# Mutations in a minibinder designed against DIB1

## Starting design

The target was the eukaryotic spliceosomal protein DIB1, and the binder was a 71-residue miniprotein. Nothing was measured in the laboratory: all structures and outcomes were computed.

Target sequence: MGSLTLQDLPSAWHVDQAILSEDTRIVTLRFGTSTQPSCMTMDNLLSKTAPLVQNFAVIYTVDNTAIKDFNAMYELYDPCTVMFFFRNKHIQVDFGTGNNNKINFEVGEKSELVDIMEAVYRGARKGRAGG

Starting binder sequence: MTKEEYAKKMIERFKEYMEDQKEFRAEKFIEKNGGKVSPEKLEKYKKKLEKIAKKRLKSFVKDLLKELRKQ

Computed backbone of the complex, before any changes:
């Protein structure tokens, strides 16, 4: 099983550029720190997932203890949070448990993450008709 | 395109991006409150989002100008 090293975005500017510049792929952001156990678990899964989804998604990490610009608006109070953006807009994913706009829970397997990201991509393409 | 024209275009894109984020957050706020929220409570939340967006815009413009000086 292959894996890819996740790129850490070093500033709020770089986060905004990643969201604003991607026209065709889901922008996946993991907010937290690389030393937090839940982030370490999620980062391991994301690294293994990245090569499987690279045709339709890009994955970045963001240390939100250093880069605090997003915490209030996105309510990033959990130690590890994954959010998805497509063409400048935050993407909502419904897991059948209500309104899920972010992953702030444990994901058990790489295949589950792939399924989630495929669903995000399909939903984004349907609901994001644009210029 | 001049640096000034480019900066204006990028700032407008960022403003649109912030408007979309504020709208999304306001919609989630209403949903979280069962679709019924007092006009006063909603207005207070929107003012909070506006303050956040203003801060983000100020930082974005600062960084944009810094990047343009590198060119």
């Amino acid at each position: 099983m292959g894996s890819l090293t996740l790129q850490d975005l070093p500033s709020a500017w770089h986060v905004d550029q990643a969201i604003l510049s991607e026209d065709t792929r889901i922008v996946t952001l993991r907010f937290g720190t690389s030393t937090q156990p839940s982030c370490m678990t999620m980062d391991n899964l994301l690294s293994k997932t990245a090569p499987l989804v690279q045709n339709f998604a890009v994955i970045y990490t963001v240390d939100n203890t250093a880069i605090k610009d997003f915490n209030a608006m996105y309510e990033l109070y959990d130690p590890c949070t994954v959010m998805f953006f497509f063409r400048n807009k935050h993407i909502q994913v419904d897991f059948g448990t209500g309104n899920n706009n972010k992953i702030n829970f444990e994901v058990g397997e790489k295949s589950e993450l792939v399924d989630i990201m495929e669903a995000v991509y399909r939903g984004a393409r349907k609901g994001r008709a644009g210029g | 395109m001049t640096k000034e024209e480019y900066a204006k275009k990028m700032i407008e894109r960022f403003k649109e991006y912030m408007e979309d984020q504020k709208e999304f957050r306001a919609e989630k706020f209403i949903e979280k409150n069962g679709g019924k929220v007092s006009p006063e409570k909603l207005e207070k939340y929107k003012k909070k989002l506006e303050k956040i967006a203003k801060k983000r815009l100020k930082s974005f413009v600062k960084d944009l100008l810094k990047e343009l000086r590198k060119q």

Two binder helices met the target. Along helix 1, Arg13, Phe14 and Tyr17 lay against the target's Asp16–Leu20 segment, while Asp20, Gln21, Phe24 and Arg25 reached target Lys89, Tyr74, His90 and Met73, respectively. On helix 2, Ile52 rested on target Ala72 and Met73, Arg56 paired with target Asp16, and Phe60, Asp63, Leu64 and Glu67 gathered around target Trp13.

Each mutant was compared with its parent sequence, the best design up to that point. Mutations always refer to the binder.

## p.Phe14Trp and p.Asp20Tyr

These mutations were predicted to render the binder less potent. In helix 1, Trp14 added a hydrogen bond to target Asp16 and contact with Leu20. Tyr20 reached target His90 but gave up the salt bridge to Lys89. The lost charge pairing may have outweighed the gains, although the two effects were not separated.

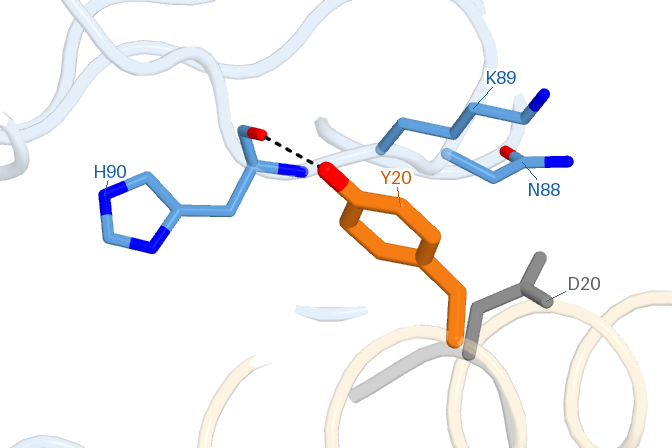
The p.Asp20Tyr site, with the old side chain in gray, the new one in orange, and target Asn88, Lys89 and His90 in blue. Here and below, any dashes link polar atoms that lie close in one sampled model; the text goes by what most predictions agree on, which may be fewer bonds.

## p.Phe24Ile and p.Ser59Thr

This pair probably made no difference to predicted binding, and the parent sequence was kept. Phe24 had covered target His90, Gln92 and Asn101, whereas Ile24 met only His90. Thr59 in helix 2, like the serine, merely grazed target Asp69. The ring's wider reach appeared dispensable.

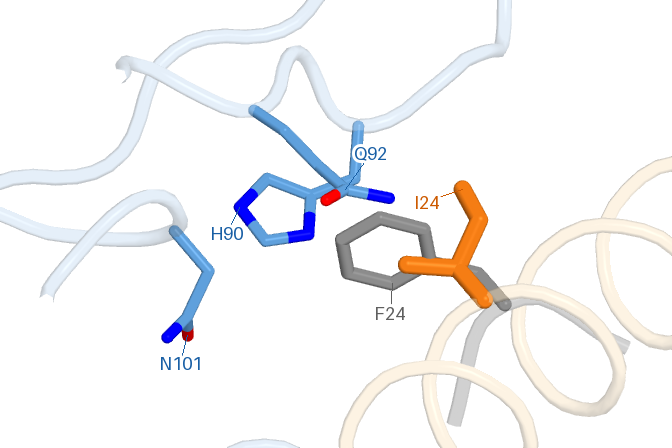
The p.Phe24Ile site beside target His90, Gln92 and Asn101.

## p.Arg56Ile

With p.Arg56Ile, binding was expected to decrease sharply relative to the parent sequence. Arg56 had formed a salt bridge with target Asp16 while lying against Asp69 and Phe70, and the mutant could not be placed reliably. A short, uncharged side chain presumably could not serve this acidic patch.

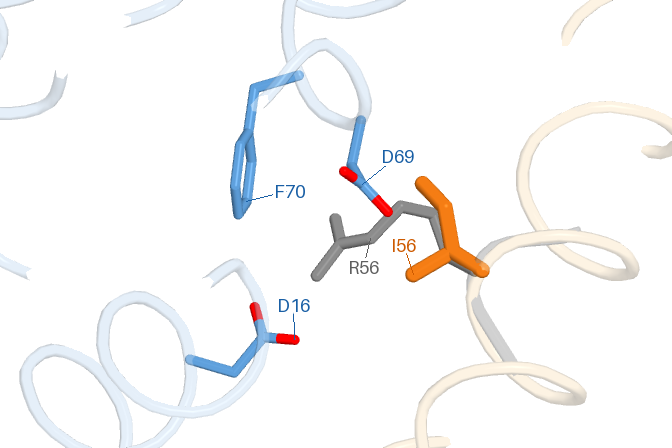
The p.Arg56Ile mutant laid onto the parent pose, near target Asp16, Asp69 and Phe70.

## p.Phe14Leu

When p.Phe14Leu was present, the binder's modelled hold loosened greatly. Leu14 touched target Leu20 instead of Asp16, and binder Arg56 lost contact with target Asp69, although small contacts appeared elsewhere. The phenyl ring may have helped seat the helices, but the contacts did not fully explain so large a drop.

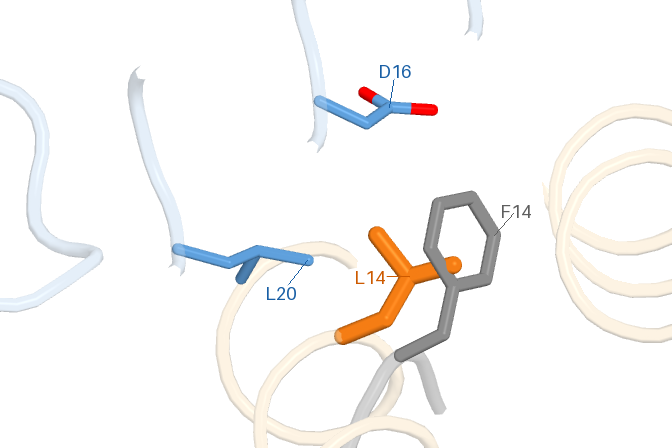
The p.Phe14Leu site beside target Asp16 and Leu20.

## p.Arg25Gln

This mutation was predicted to render the binder more potent, and it entered the parent sequence. Gln25 lay against target Met73, as the arginine had, and Leu49 of binder helix 2 now joined it. A shorter, neutral side chain may have let both helices settle around the hydrophobic methionine.

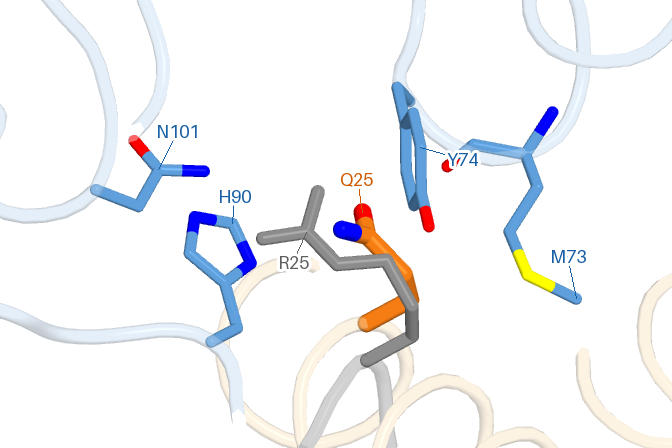
The p.Arg25Gln site with target Met73, Tyr74, His90 and Asn101.

## p.Arg56Tyr and p.Leu64Ile

Together these probably impaired predicted binding severely. The parent's Arg56 had paired with target Asp16 and its Leu64 had touched Trp13, but no dependable pose emerged for the mutant. Tyrosine, like isoleucine earlier, lacked the positive charge at position 56, which could account for the result without any contribution from Ile64.

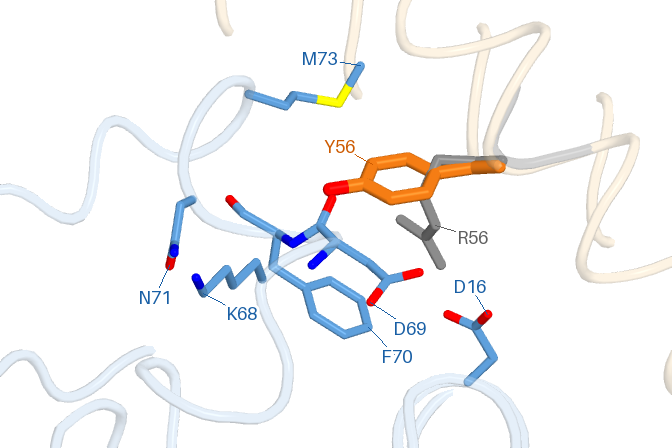
The p.Arg56Tyr site, with the mutant laid onto the parent pose near target Asp16, Asp69 and Phe70.

## p.Leu49Phe and p.Ile52Val

With both mutations, binding was expected to fall far below that of the parent sequence. Phe49 still met target Met73, but Val52 only brushed it and left Ala72. Binder Gln21 also lost its hydrogen bond to target Tyr74. Enlarging one side chain while shortening its neighbor may have spoiled the fit around the methionine.

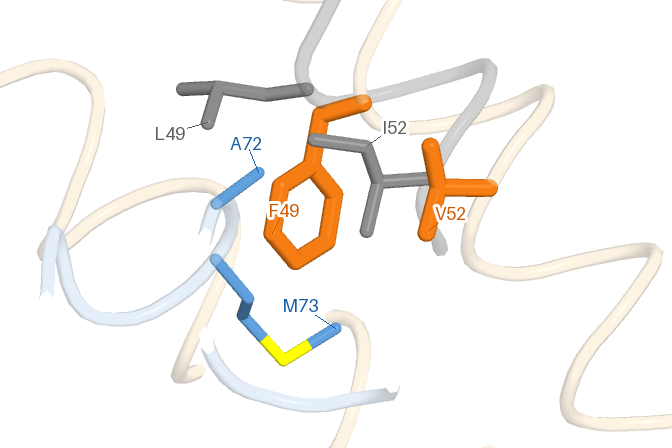
The p.Leu49Phe and p.Ile52Val sites beside target Ala72 and Met73.

## p.Gln25Phe and p.Arg56Ala

In this mutant, the modelled hold loosened drastically. The binder adopted another pose, in which neither new residue touched the target steadily. The contact with target Met73 at position 25 and the salt bridge at position 56 were gone. Because replacing Arg56 alone had already been costly, Phe25 could not be judged separately.

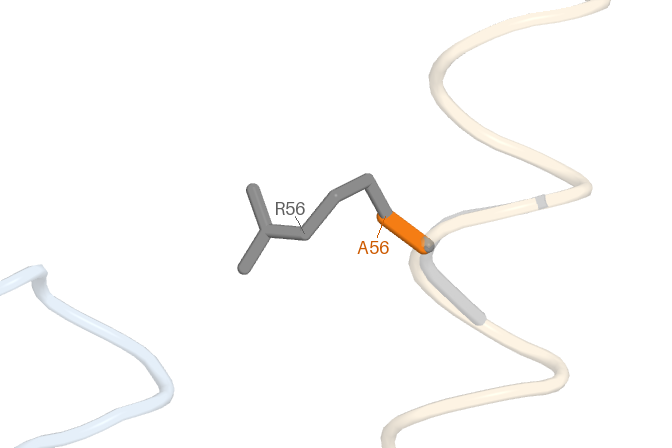
The p.Arg56Ala site, with the parent binder laid onto the new pose and no target residue close enough to be drawn.

## p.Met10His and p.Phe14Asn

These mutations were predicted to render the binder far less potent. Met10 had skimmed target Gln17 and Leu20, and Phe14 had rested on Asp16. With both made more polar, the binder's placement became uncertain. This was consistent with helix 1 needing nonpolar bulk here, although neither mutation was tested alone.

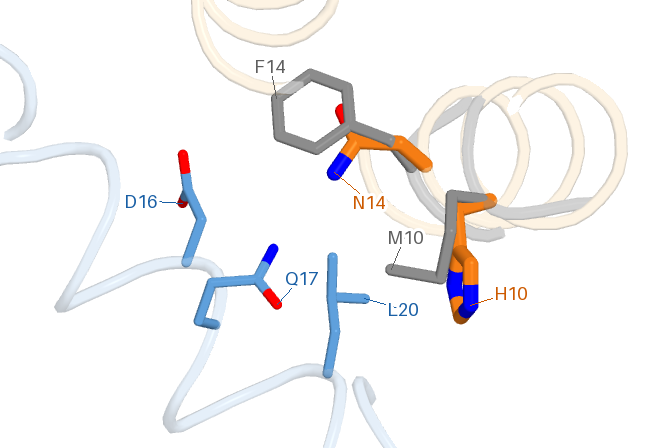
The p.Met10His and p.Phe14Asn mutant laid onto the parent pose, near target Asp16, Gln17 and Leu20.

## p.Phe24Ile and p.Gln25Ser

This combination probably left predicted binding unchanged, and it was not adopted. Ile24 kept target His90 and Gln92 but not Asn101. Ser25 traded packing on target Met73 for a hydrogen bond to its backbone, while binder Ile52 lost target Ala72. Both positions seemed to tolerate smaller side chains.

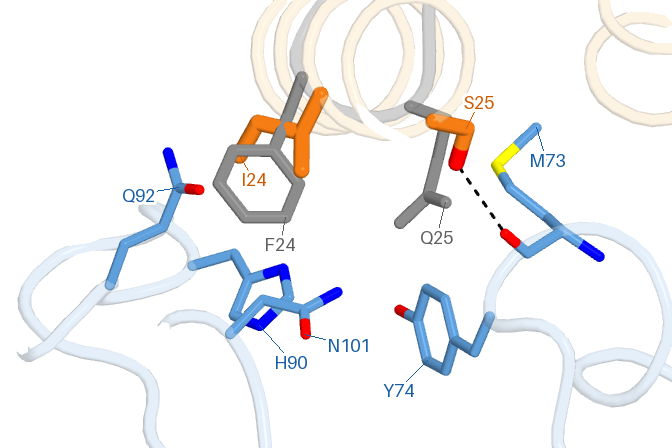
The p.Phe24Ile and p.Gln25Ser sites with target Met73, Tyr74, His90, Gln92 and Asn101.

## p.Arg13Tyr and p.Phe24Tyr

For this mutant, binding was expected to decrease relative to the parent sequence. Arg13 had packed against target Leu20 and hydrogen-bonded to its backbone, whereas Tyr13 made only glancing contact with Leu20 and Asn88. Tyr24 kept the phenylalanine's partners, making position 13 the likelier, though unproven, cause.

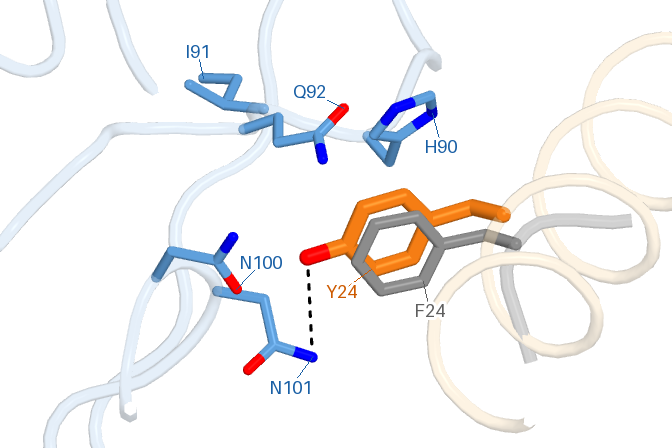
The p.Phe24Tyr site with target His90, Gln92 and Asn101.

## p.Asp63Phe

With p.Asp63Phe in place, the modelled hold loosened. Both side chains lay against target Trp13, so the contacts did not explain the decline. Offering the tryptophan another aromatic neighbor brought no predicted benefit.

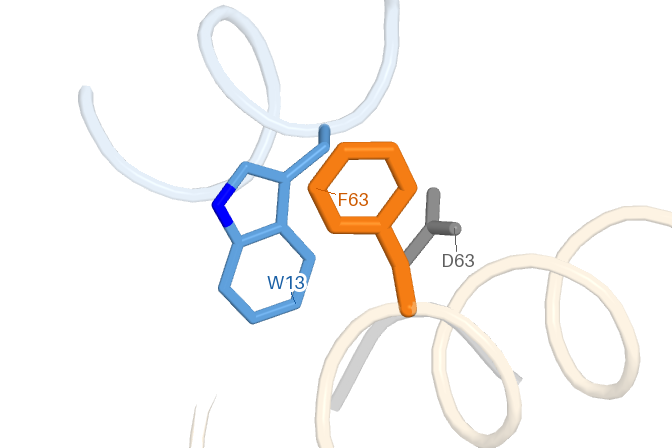
The p.Asp63Phe site beside target Trp13.

## p.Tyr17Glu and p.Leu49Phe

The pair was predicted to render the binder much less potent. Tyr17 had hydrogen-bonded to target Asp16 and packed against Ile19, Leu20 and Asn88; Glu17 retained only Asn88. Phe49 stayed on target Met73, but other contacts with Ala72, Met73 and Tyr74 were lost. A carboxylate plausibly suited the hydrophobic, acid-flanked site poorly, although Phe49 had also appeared in an earlier, much weaker-scoring mutant.

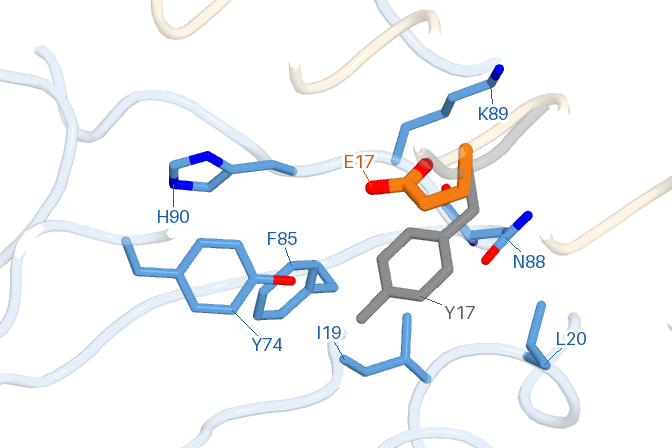
The p.Tyr17Glu site with target Ile19, Leu20, Tyr74, Phe85 and Asn88.

## p.Gln21Ala and p.Phe60Tyr

These mutations probably improved predicted binding, and both were carried forward. Ala21 gave up the hydrogen bond to target Tyr74 but nestled against both Met73 and Tyr74. Tyr60 preserved the ring's packing on target Trp13, Asp16 and Leu20 and added a hydrogen bond to Gln17. Closer packing, the new hydroxyl or both could have been responsible.

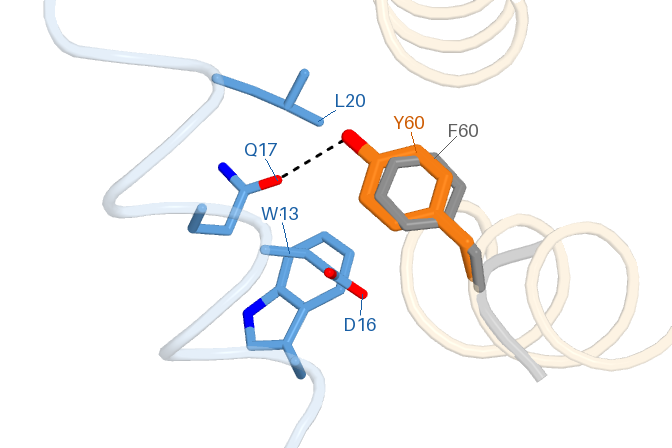
The p.Phe60Tyr site with target Trp13, Asp16, Gln17 and Leu20.

## p.Tyr60Val and p.Asp63Leu

With these mutations, binding was expected to drop steeply from the new parent sequence. Val60 scarcely reached target Trp13 and Asp16 and lost Gln17 and Leu20, while Leu63 remained on Trp13. Farther along helix 2, contacts with target Asp69, Ala72 and Glu75 disappeared. Removing the ring may have unseated the helix, though Leu63 could also have contributed.

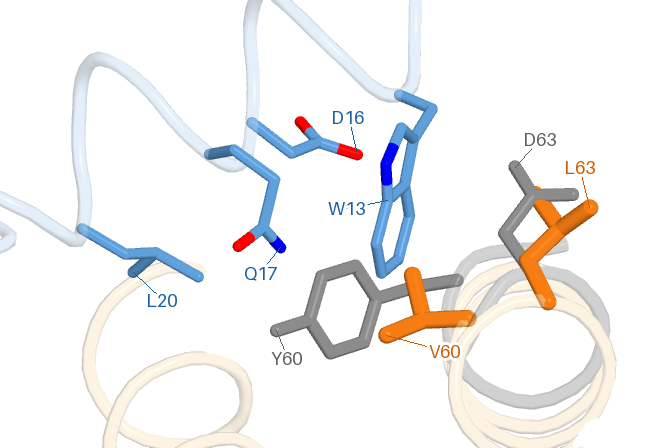
The p.Tyr60Val and p.Asp63Leu sites with target Trp13, Asp16, Gln17 and Leu20.

## p.Asp20Arg

When p.Asp20Arg was introduced, the modelled hold loosened greatly. In this parent, Asp20 touched target Lys89, hydrogen-bonded to the His90 backbone and formed a salt bridge with Arg128. Arg20 instead brought a positive charge close to Lys89, and the pose changed. Repulsion was the likely cause, and the earlier Tyr20 mutant also fitted a preference for an acid here.

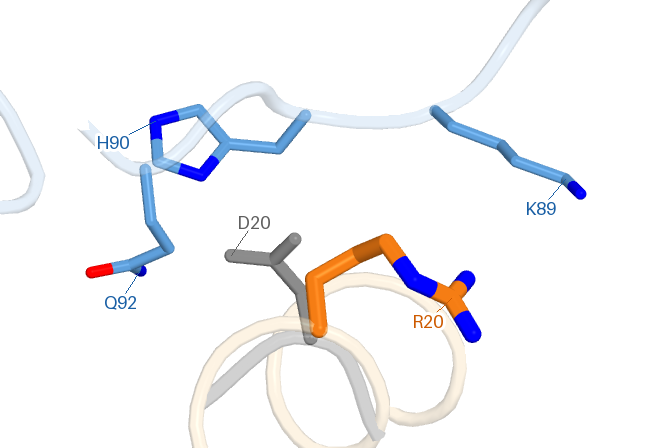
The p.Asp20Arg site, with the parent binder laid onto the new pose near target Lys89, His90 and Gln92.

## p.Ile52Met and p.Tyr60Lys

These mutations were predicted to render the binder far less potent. Met52 made no lasting contact where isoleucine had covered target Ala72 and Met73. Lys60 kept target Trp13 and the hydrogen bond to Gln17 but lost Asp16 and Leu20. Flexible chains apparently substituted poorly for one or both of the more rigid residues, despite new hydrogen bonds from helix 1.

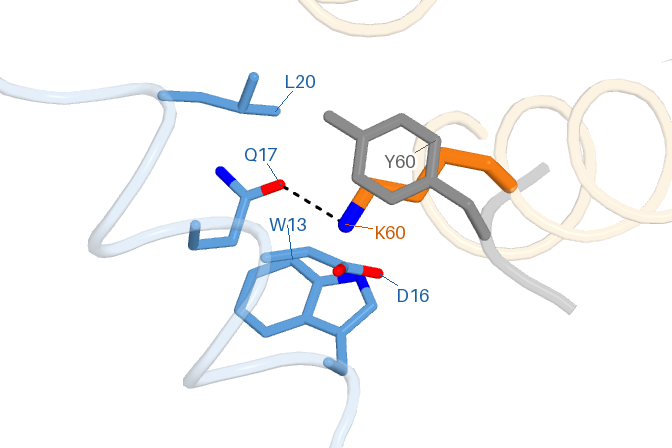
The p.Tyr60Lys site with target Trp13, Asp16, Gln17 and Leu20.

## p.Tyr45Glu and p.Leu64Lys

This pair probably impaired predicted binding by a wide margin. In helix 2, Glu45 lost the tyrosine's hydrogen bond to target Glu75, whose charge it might have repelled. Lys64 left target Trp13 and paired with Asp69 in a different pose. That salt bridge evidently did not compensate for the original arrangement.

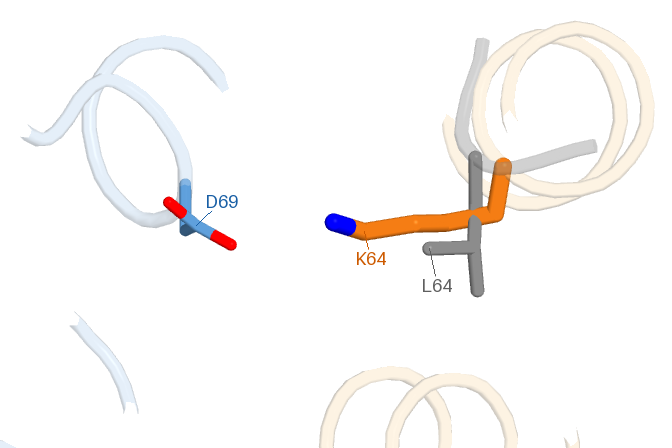
The p.Leu64Lys site, with the parent binder laid onto the new pose beside target Asp69.

## p.Phe24Val and p.Lys32Arg

With these mutations, binding was expected to increase relative to the parent sequence, and both were retained. Val24 kept target His90 and Gln92, while binder Lys28 took up contact with Asn101. Arg32 formed a salt bridge with target Glu75, which Lys32 only grazed in this parent. Binder Gln25 also gained a hydrogen bond to the target's Met73 backbone. Earlier Ile24 mutants had been neutral, hinting that the arginine mattered, but it was never tested alone.

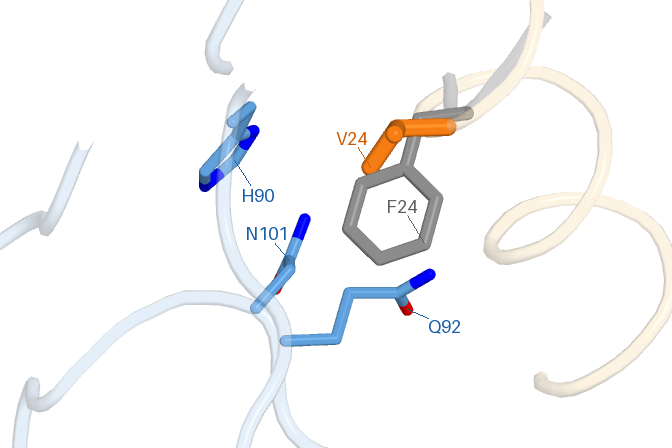
The p.Phe24Val site beside target His90, Gln92 and Asn101.

## Final design

The best design carried p.Gln21Ala, p.Phe24Val, p.Arg25Gln, p.Lys32Arg and p.Phe60Tyr. It was predicted to bind far better than the starting design, with a confidently modelled interface.

Final binder sequence: MTKEEYAKKMIERFKEYMEDAKEVQAEKFIERNGGKVSPEKLEKYKKKLEKIAKKRLKSYVKDLLKELRKQ

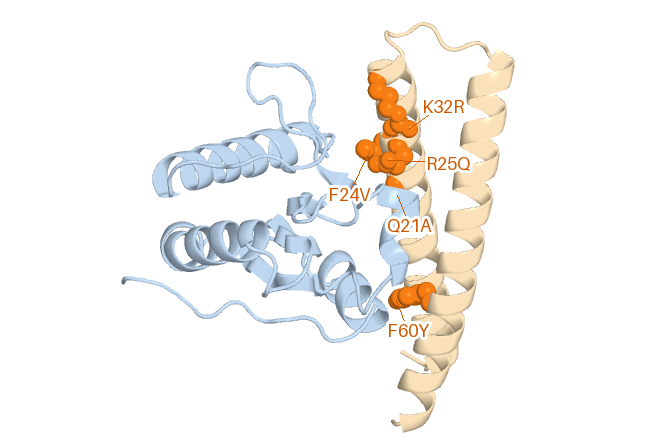
The final complex, with the target in pale blue, the binder in pale orange and side chains differing from the start as orange spheres.

## What the predictions favored against DIB1

Single mutations gave the clearest evidence. The predictions favored binder Arg56 against target Asp16, Asp69 and Phe70, an acidic residue at position 20 beside target Lys89, and Phe14 over target Asp16 and Leu20. They also preferred neutral Gln25 to arginine beside target Met73.

Paired mutations suggested a need for aromatic rings at binder positions 17 and 60, around the target's Trp13–Leu20 helix, where tyrosine supplied both packing and a hydrogen bond. They also supported keeping Arg13 near target Leu20 and Ile52 on target Ala72 and Met73. Compact side chains suited positions 21 and 24, and Arg32 and Tyr45 provided partners for target Glu75.

The predictions disfavored replacing Arg56, making position 20 positive, removing the rings at positions 14, 17 or 60, and adding hydrophobic bulk at position 63. New contacts were of little value when they came at the expense of the existing pose.